# Shaping a minibinder for 5-formyltetrahydrofolate cyclo-ligase

An arginine juts from a helix of the target, offering a charged tip for polar bonds and a long stem for packing. It belongs to a bacterial 5-formyltetrahydrofolate cyclo-ligase, paired here with a 69-residue helical minibinder. All structures and binding outcomes below are computational estimates, and none has been measured.

Target sequence: MDAHTDLPDWRRTERQRRIATREGAPAEQRAARNGVITALLDHGFPALRRLIVGFCWPYRGEFDARFLIRTLRSAGARAALPDVVARATPLVFREWWPGVAMTKRVFDLPVPDGTAVVQPQALLIPLVGFDERGYRLGYGGGYFDRTLAAQSIQPLRIGIGFESSRMPTIHPQPHDVAMDFIVTEAGIHSVGTEGLDRIDPPECARRAQTLLDERFSAE

Starting binder: NVAKTYLKAGFSKEEILEEFKENLKYLKLVKQGMKEKGIDEKDEAGKIIKEYVEKSKKESKQTIKEAEE

Here is the predicted structure of the unmutated complex.
């Protein structure tokens, strides 16, 4: 971003560019990319099998988490989708399972109709972009940041993006929340004070469990 | 087993069958895309993906069989 471009306009342009890039791939290439990320998540985060996992319905070429969620649920996990209750408010998460009644609105993603509100212990957060310090460029509504700011106990935050979405910086602001991990088709990255650290799935499983123990084993 | 977990959650036999048959179709697309990109035993990621695909395929076929009983 140069000194003459304001941040909202710059972010809007970057979102448009990156969404267009990810939407352009053929179905087989999208499935292969999705499969790589699904396998990395399944091997790197075995702890999810015991949790309530918040995910997003696939939108405009982003990662399709539904196949991972099936695997997790067959092993005991519960799943939830975000519900935008009102403009500029934190998301609530409604429990989801295959075949549950869904409601749709103009330009809205599907959301479970009338299911229980739950508190996910882990979130699979789709990224339009991400930077070298682990900050996310999302769709611009600030819903995840507001949701995270409202919680006393932080969920495990797993950002999911593609290498084409990697950026030097998103110009993070005080209210932006970094991910704990970022997963792409290139691998798993732990987010630390010195930036992104490429790790293998066994190391990811150990680090994720440590974070969960710290956050959910409060005395 | 997986089919029983879904039945306890209130899914019908037909819903279970459709869910896991759809997963088998998805896994075929993953395999096809992997072959087209030449992603296989080159590194640890290729081995992980193959393991996931075979595990998921085996589970889906077993779950379909259990739901049909």
């Amino acid at each position: 971003m140069d000194a003459h471009t304001d941040l909202p306009d710059w972010r809007r342009t970057e979102r448009q560019r990156r969404i267009a890039t990810r939407e352009g791939a053929p179905a087989e290439q999208r499935a292969a990319r999705n499969g790589v990320i699904t396998a990395l998540l399944d091997h790197g985060f075995p702890a999810l099998r015991r949790l309530i996992v918040g995910f997003c319905w696939p939108y405009r070429g982003e990662f399709d988490a539904r196949f991972l969620i099936r695997t997790l649920r067959s092993a005991g996990a519960r799943a939830a989708l975000p519900d935008v209750v009102a403009r500029a408010t934190p998301l609530v998460f409604r429990e989801w399972w295959p075949g549950v009644a869904m409601t749709k609105r103009v330009f809205d993603l599907p959301v479970p109709d009338g299911t229980a509100v739950v508190q996910p212990q882990a979130l699979l957060i789709p990224l339009v972009g991400f930077d070298e310090r682990g900050y996310r460029l999302g769709y611009g509504g600030g819903y995840f940041d507001r949701t995270l700011a409202a919680q006393s106990i932080q969920p495990l935050r797993i950002g999911i993006g593609f290498e084409s979405s990697r950026m030097p910086t998103i110009h993070p602001q005080p209210h932006d929340v970094a991910m704990d991990f970022i997963v792409t088709e290139a691998g798993i990255h732990s987010v630390g004070t010195e930036g992104l650290d490429r790790i293998d799935p066994p190391e990811c499983a150990r680090r994720a469990q440590t974070l969960l123990d710290e956050r959910f084993s409060a005395e | 087993n997986v089919a029983k977990t879904y039945l306890k959650a209130g899914f019908s036999k037909e819903e279970i069958l459709e869910e896991f048959k759809e997963n088998l179709k998805y896994l075929k697309l993953v395999k096809q895309g992997m072959k087209e990109k030449g992603i296989d035993e080159k590194d640890e990621a290729g081995k992980i993906i193959k393991e996931y695909v075979e595990k998921s395929k085996k589970e889906s076929k077993q779950t379909i069989k259990e739901a049909e009983e």

That arginine is the target's R70, which meets binder residues E19, F20 and N23 in the starting model. Every mutation is made in the binder, and each design is compared with the parent sequence, meaning the best one so far.

## Design 1

The binder's F11 rests on target W97 and P98, its I48 on target A39 and H43, and its E51 grazes that same histidine. Is the F11→G + I48→V + E51→P variant predicted to bind more tightly than the parent sequence?

No, less tightly, and no reliable bound arrangement emerges. Glycine and valine remove packing surface, and proline may disrupt the third helix, but their effects cannot be separated.

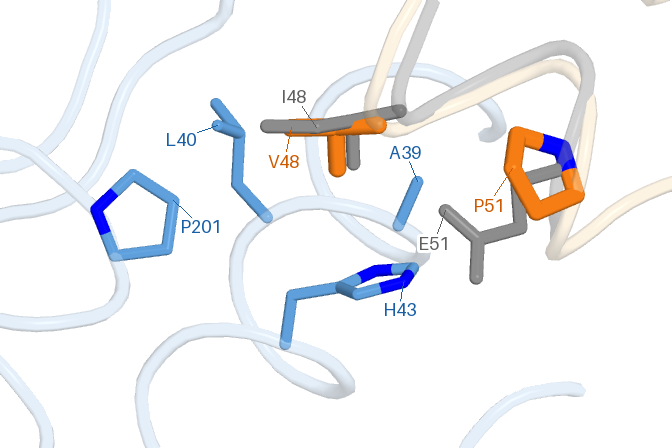
I48→V + E51→P near target A39, L40, H43 and P201, with old side chains in gray, new ones in orange and target residues in blue. Only one of the repeated predictions is pictured each time, with dashes for its possible hydrogen bonds; the discussion ignores those that don't recur across predictions.

## Design 2

F11→E + G33→R + E51→Y replaces the binder's ring on target W97 and P98, a glycine skimming target E28 and A32, and the glutamate beside target H43. Should we expect binding to stay intact or change?

Expect a change for the worse. The binder's placement becomes uncertain. A charge may be a poor substitute for phenylalanine on a nonpolar patch, though either bulky addition could also hurt.

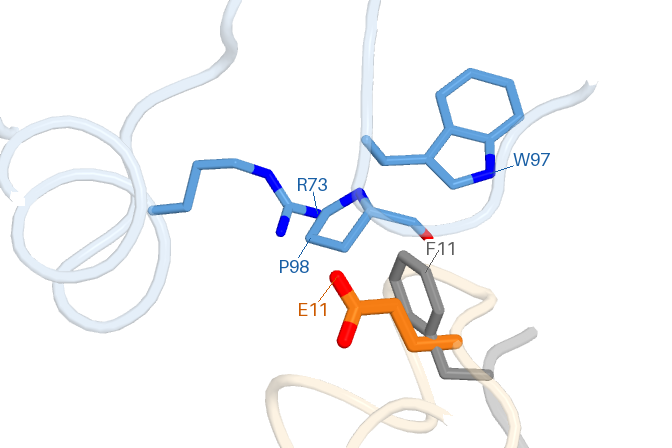
F11→E beside target R73, W97 and P98, with the variant laid onto the parent's pose.

## Design 3

The binder's Y6 hydrogen-bonds to target R73, its L29 brushes target E28 and A31, and its E51 brushes target H43. Does Y6→W + L29→E + E51→D strengthen the modelled hold?

No, predicted binding weakens, leaving no trustworthy contacts to inspect. The new glutamate might repel target E28, but no single mutation can be blamed.

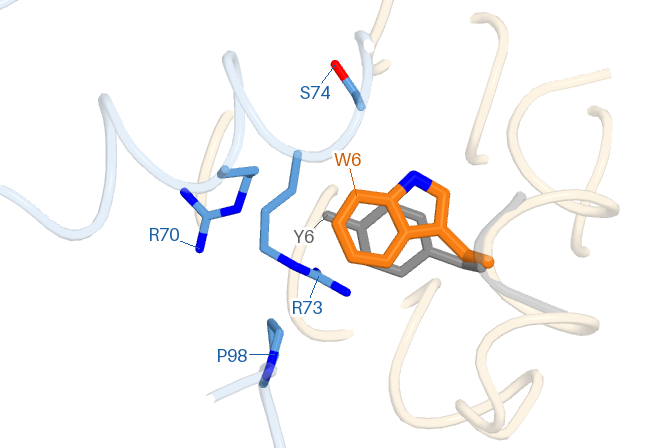
Y6→W among target R70, R73, S74 and P98, with the variant laid onto the parent's pose.

## Design 4

F11→M + E36→D + E51→K alters the binder's contact with target W97 and P98, along with glancing contacts at target E28 and H43. Could it boost affinity?

No, it likely reduces binding, and the predicted complex is again unreliable. Flexible methionine may fit the patch less well than a flat ring. However, every design so far also changes binder E51, which clouds that inference. The starting binder remains the parent sequence.

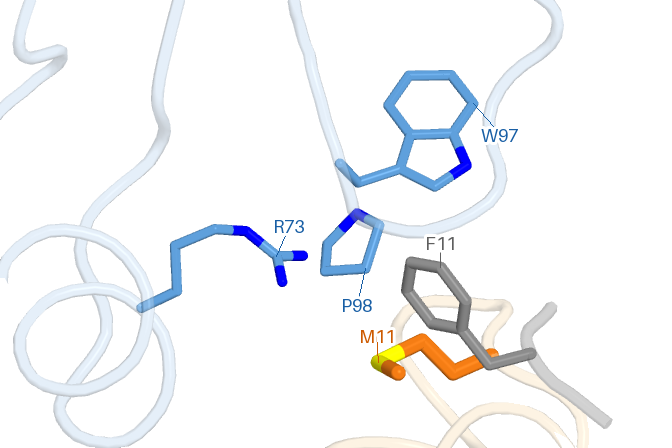
F11→M beside target R73, W97 and P98.

## Design 5

The binder's Y26 hydrogen-bonds to the backbone of target G35 and leans on target F67, while its A9 and A45 have no lasting partners. Is A9→Q + Y26→W + A45→I predicted to bind more tightly than the parent sequence?

Yes, far more tightly, and all three mutations carry forward. The binder shifts, with its Q9 hydrogen-bonding to target R73, its W26 covering target G35, T38 and F67, and its I45 reaching target A186. Binder I48 also gains target L40.

Glycine leaves an open spot on a helix, which a broad indole ring plausibly fills. Still, each mutation adds contact, so the credit belongs to the set.

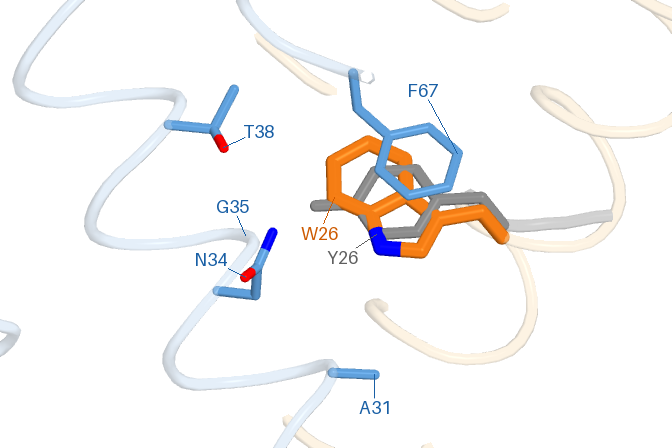
Y26→W against target A31, N34, G35, T38 and F67.

## Design 6

The binder's I48 nestles among target A39, L40, H43 and P201. Should we expect I48→H to leave binding intact or change it?

Change it, with a large predicted loss. The histidine hydrogen-bonds to target H43 and still meets P201, but gives up A39 and L40. Binder I45 and I49 also lose target A186 and A39, respectively. This mostly nonpolar hollow appears to need hydrophobic packing more than a hydrogen bond.

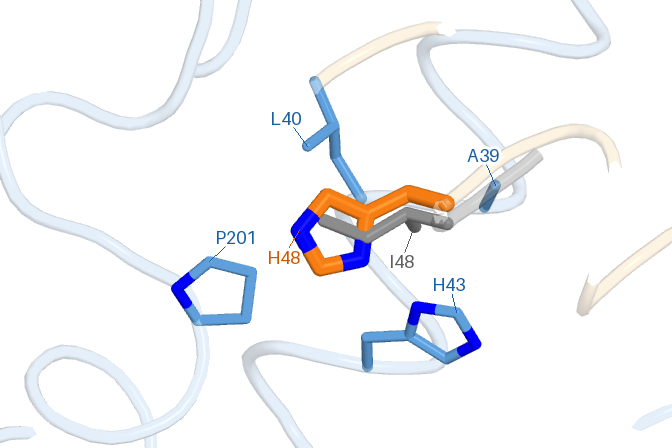
I48→H among target A39, L40, H43 and P201.

## Design 7

The binder's E19 lies against target R70 and P98, its L29 against target E28 and A31, and its E44 near the like-charged target D200. Does E19→V + L29→W + E44→I strengthen the hold?

No, computed binding gets much weaker, with no dependable placement. Removing an acid beside target R70 or crowding the edge with tryptophan could outweigh any relief from repulsion.

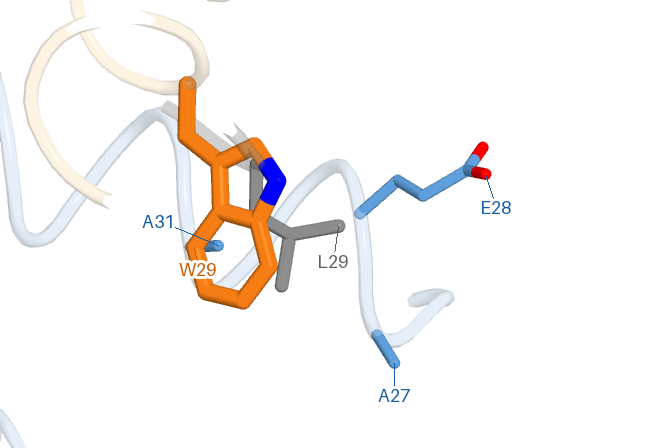
L29→W near target A27, E28 and A31.

## Design 8

The binder's Q9 bonds to target R73, and its L29 touches target E28 and A31. Its Y52 lies across target T38, A39 and D42 and hydrogen-bonds to T71. Could Q9→H + L29→A + Y52→E boost affinity?

No, predicted affinity falls, and the binder docks differently. Its H9 now meets target G35, its A29 target P110, and its E52 target Y59 and R60, close to the like-charged target E23. Trading a central ring for an acid beside target D42 may disfavor the original arrangement.

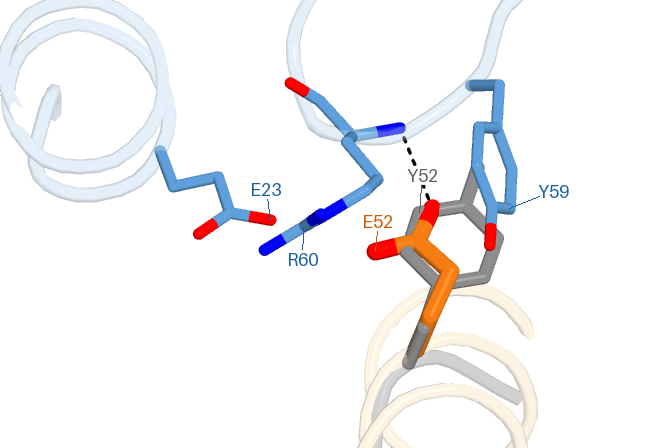
Y52→E near target E23, Y59 and R60, with the old binder laid onto the new pose.

## Design 9

The binder's Q9 bonds to target R73, its I49 sits on target G35, V36 and A39, and its K55 is near the positive target R49. Is Q9→V + I49→V + K55→I predicted to bind more tightly than the parent sequence?

No, less tightly. In a different docking arrangement, binder V9 meets target G35, binder V49 has no stable partner, and binder I55 only grazes target E23. The lost hydrogen bond and packing may both have helped position the binder.

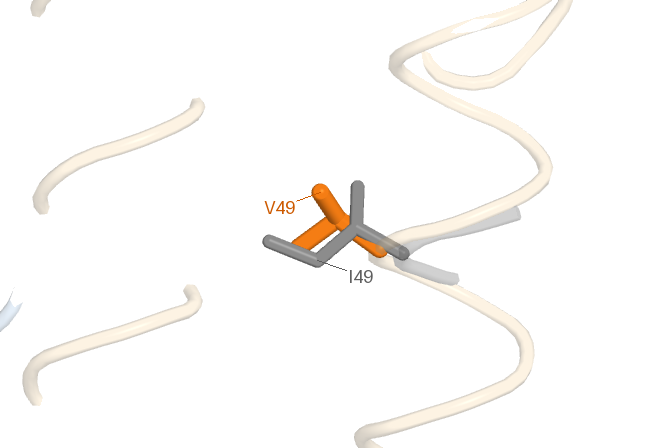
I49→V with the old binder laid onto the new pose, where no target residue is close enough to draw.

## Design 10

The binder's V2 touches target S74, its F11 target W97 and P98, and its W26 target G35, T38 and F67. Should we expect V2→R + F11→Q + W26→M to preserve binding or change it?

Expect a change, much for the worse. The binder shifts, its R2 finds no lasting partner, and its M26 keeps only target F67. Binder Q11 leaves target W97 and hydrogen-bonds to target R70, while binder N23 loses that arginine. Removing both aromatic surfaces is a plausible cause, though neither is tested alone.

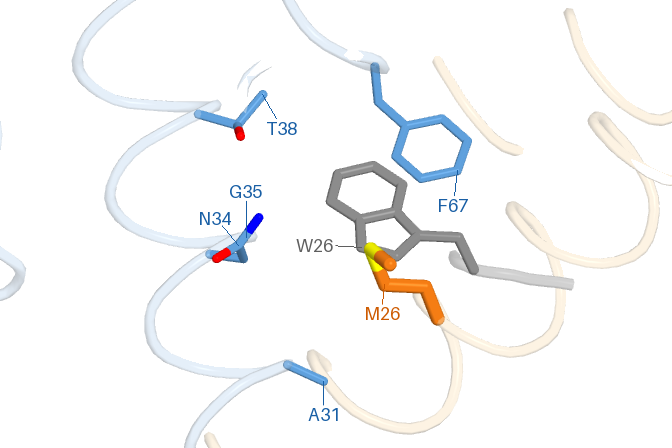
W26→M against target A31, N34, G35, T38 and F67.

## Design 11

The binder's M34 only just reaches target A32, its K37 skims target Q29 and A32, and its E69 makes no consistent contact. Does M34→V + K37→E + E69→Q strengthen the hold?

Yes, predicted binding strengthens, and this becomes the parent sequence. Binder V34 settles on target A32, and binder E37 on target Q29 and A32. Binder W26 gains a hydrogen bond to target N34 and binder I45 gains target L40, although some packing at target E28 and A31 goes. The shorter side chains may let the second helix seat more closely.

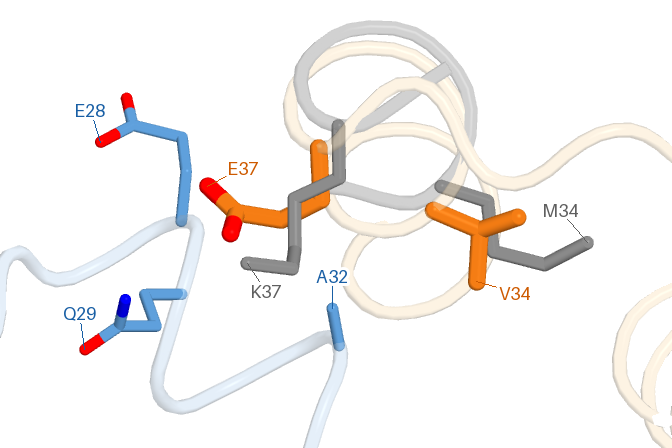
M34→V + K37→E beside target E28, Q29 and A32.

## Design 12

The binder's G33 makes only faint contact with target E28 and A32. Could G33→A boost affinity?

No, predicted binding stays about level, so the glycine is kept. The added methyl touches target E28, A31 and A32, but binder W26 loses its bond to target N34, and binder E36 and I49 lose target E28 and V36, respectively. Gains and losses seem to cancel.

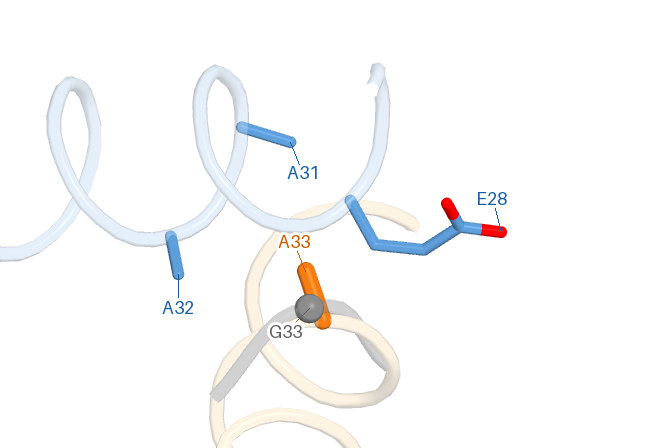
G33→A beside target E28, A31 and A32.

## Design 13

The binder's Y6 hydrogen-bonds to target R73. Is the Y6→W variant predicted to bind more tightly than the parent sequence?

Yes, more tightly, and the mutation is kept. The tryptophan lies on target R70 and P98 and hydrogen-bonds to S74, while binder Q9 gains a bond to the backbone of target R73. The indole probably suits this spot by combining broad packing with a polar NH. Design 3 also contained it, so the companion mutations or the earlier parent presumably account for that loss.

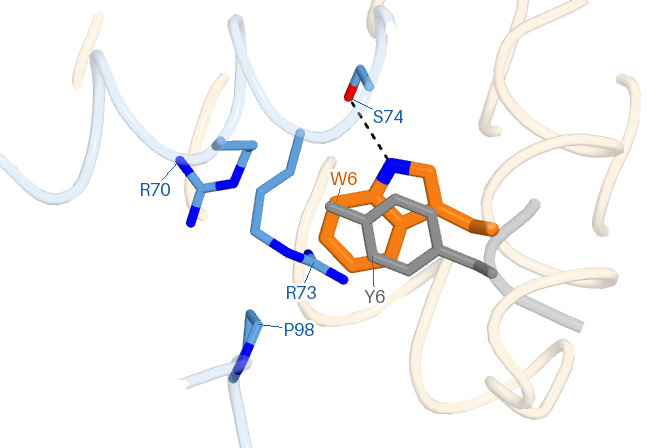
Y6→W among target R70, R73, S74 and P98.

## Design 14

The binder's W26 covers target G35, T38 and F67, its L29 brushes target A31, and its I45 rests on target V36 and L40. Should we expect W26→Y + L29→M + I45→K to leave binding intact or change it?

Expect it to worsen. Binder Y26 hydrogen-bonds to target N34 and T38 and keeps F67, but no longer covers G35. Binder K45 keeps target V36 and trades L40 for a bond to the backbone of E185, while binder M29 stays marginal. As in design 6, new hydrogen bonds apparently fail to repay lost packing.

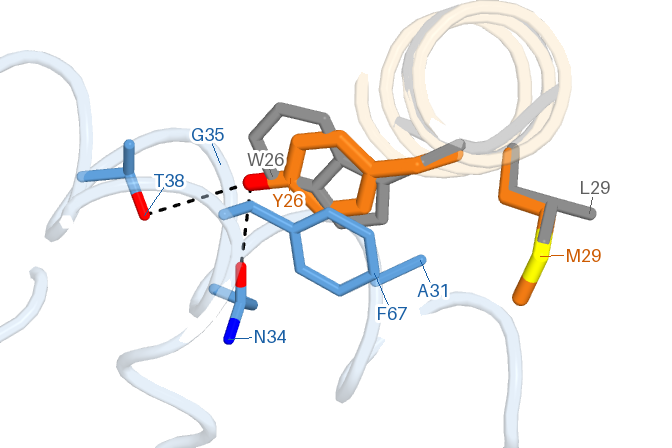
W26→Y + L29→M near target A31, N34, G35, T38 and F67.

## Design 15

The binder's L29 has only a glancing contact with target A31. Does L29→R strengthen the hold?

No, computed binding stays roughly where it was, and the leucine remains. The arginine merely grazes target A31 and F67, and binder Q9 loses its bond to the backbone of target R73. This edge position seems to have room for a flexible positive side chain but little to offer it.

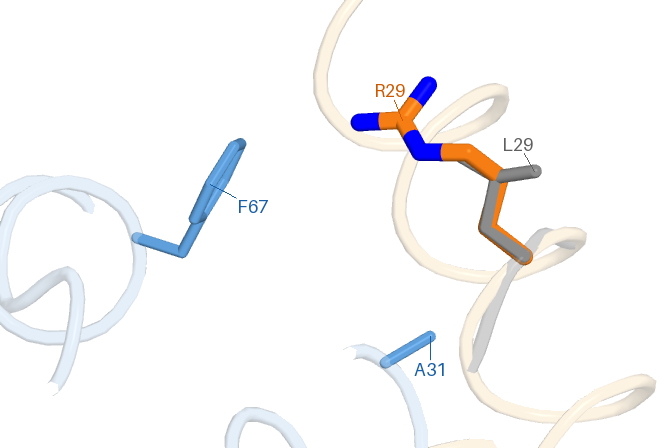
L29→R near target A31 and F67.

## What this target wants from a binder

Design 13 is the best overall and is predicted to bind far better than the start, in a confidently modelled complex. It carries Y6→W + A9→Q + Y26→W + M34→V + K37→E + A45→I + E69→Q.

Final binder: NVAKTWLKQGFSKEEILEEFKENLKWLKLVKQGVKEEGIDEKDEIGKIIKEYVEKSKKESKQTIKEAEQ

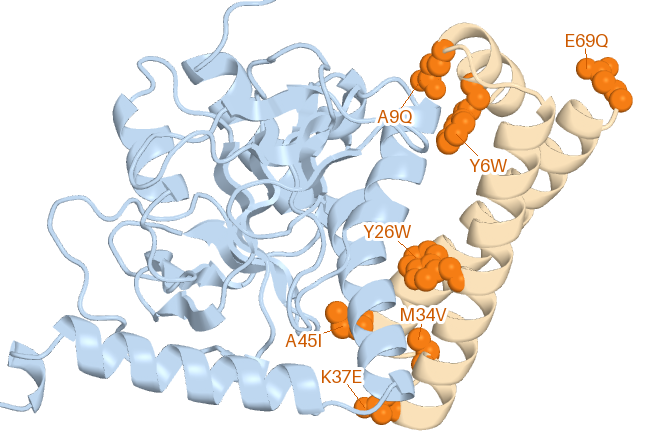
The whole final complex, with the target in pale blue, the binder in pale orange and side chains that differ from the start as orange spheres.

The predictions favor aromatic rings on the binder: W6 against target R70 and P98, F11 against target W97 and P98, W26 over target G35 and F67, and Y52 across target T38 and A39. They favor branched nonpolar side chains at binder positions 45, 48 and 49, facing target V36, A39 and L40. The best design also supplies polar partners for the target's arginines, with binder E19 and N23 at R70 and binder Q9 at R73. Binder V34 and E37 line the edge by target A32.

Single mutations support binder W6 and I48 directly, whereas the other preferences rest on combined mutations or modelled contacts. Alanine at binder position 33 and arginine at 29 are tolerated without predicted benefit. The predictions argue against stripping away the rings, placing polar side chains in the nonpolar patch, or giving up packing to gain a hydrogen bond.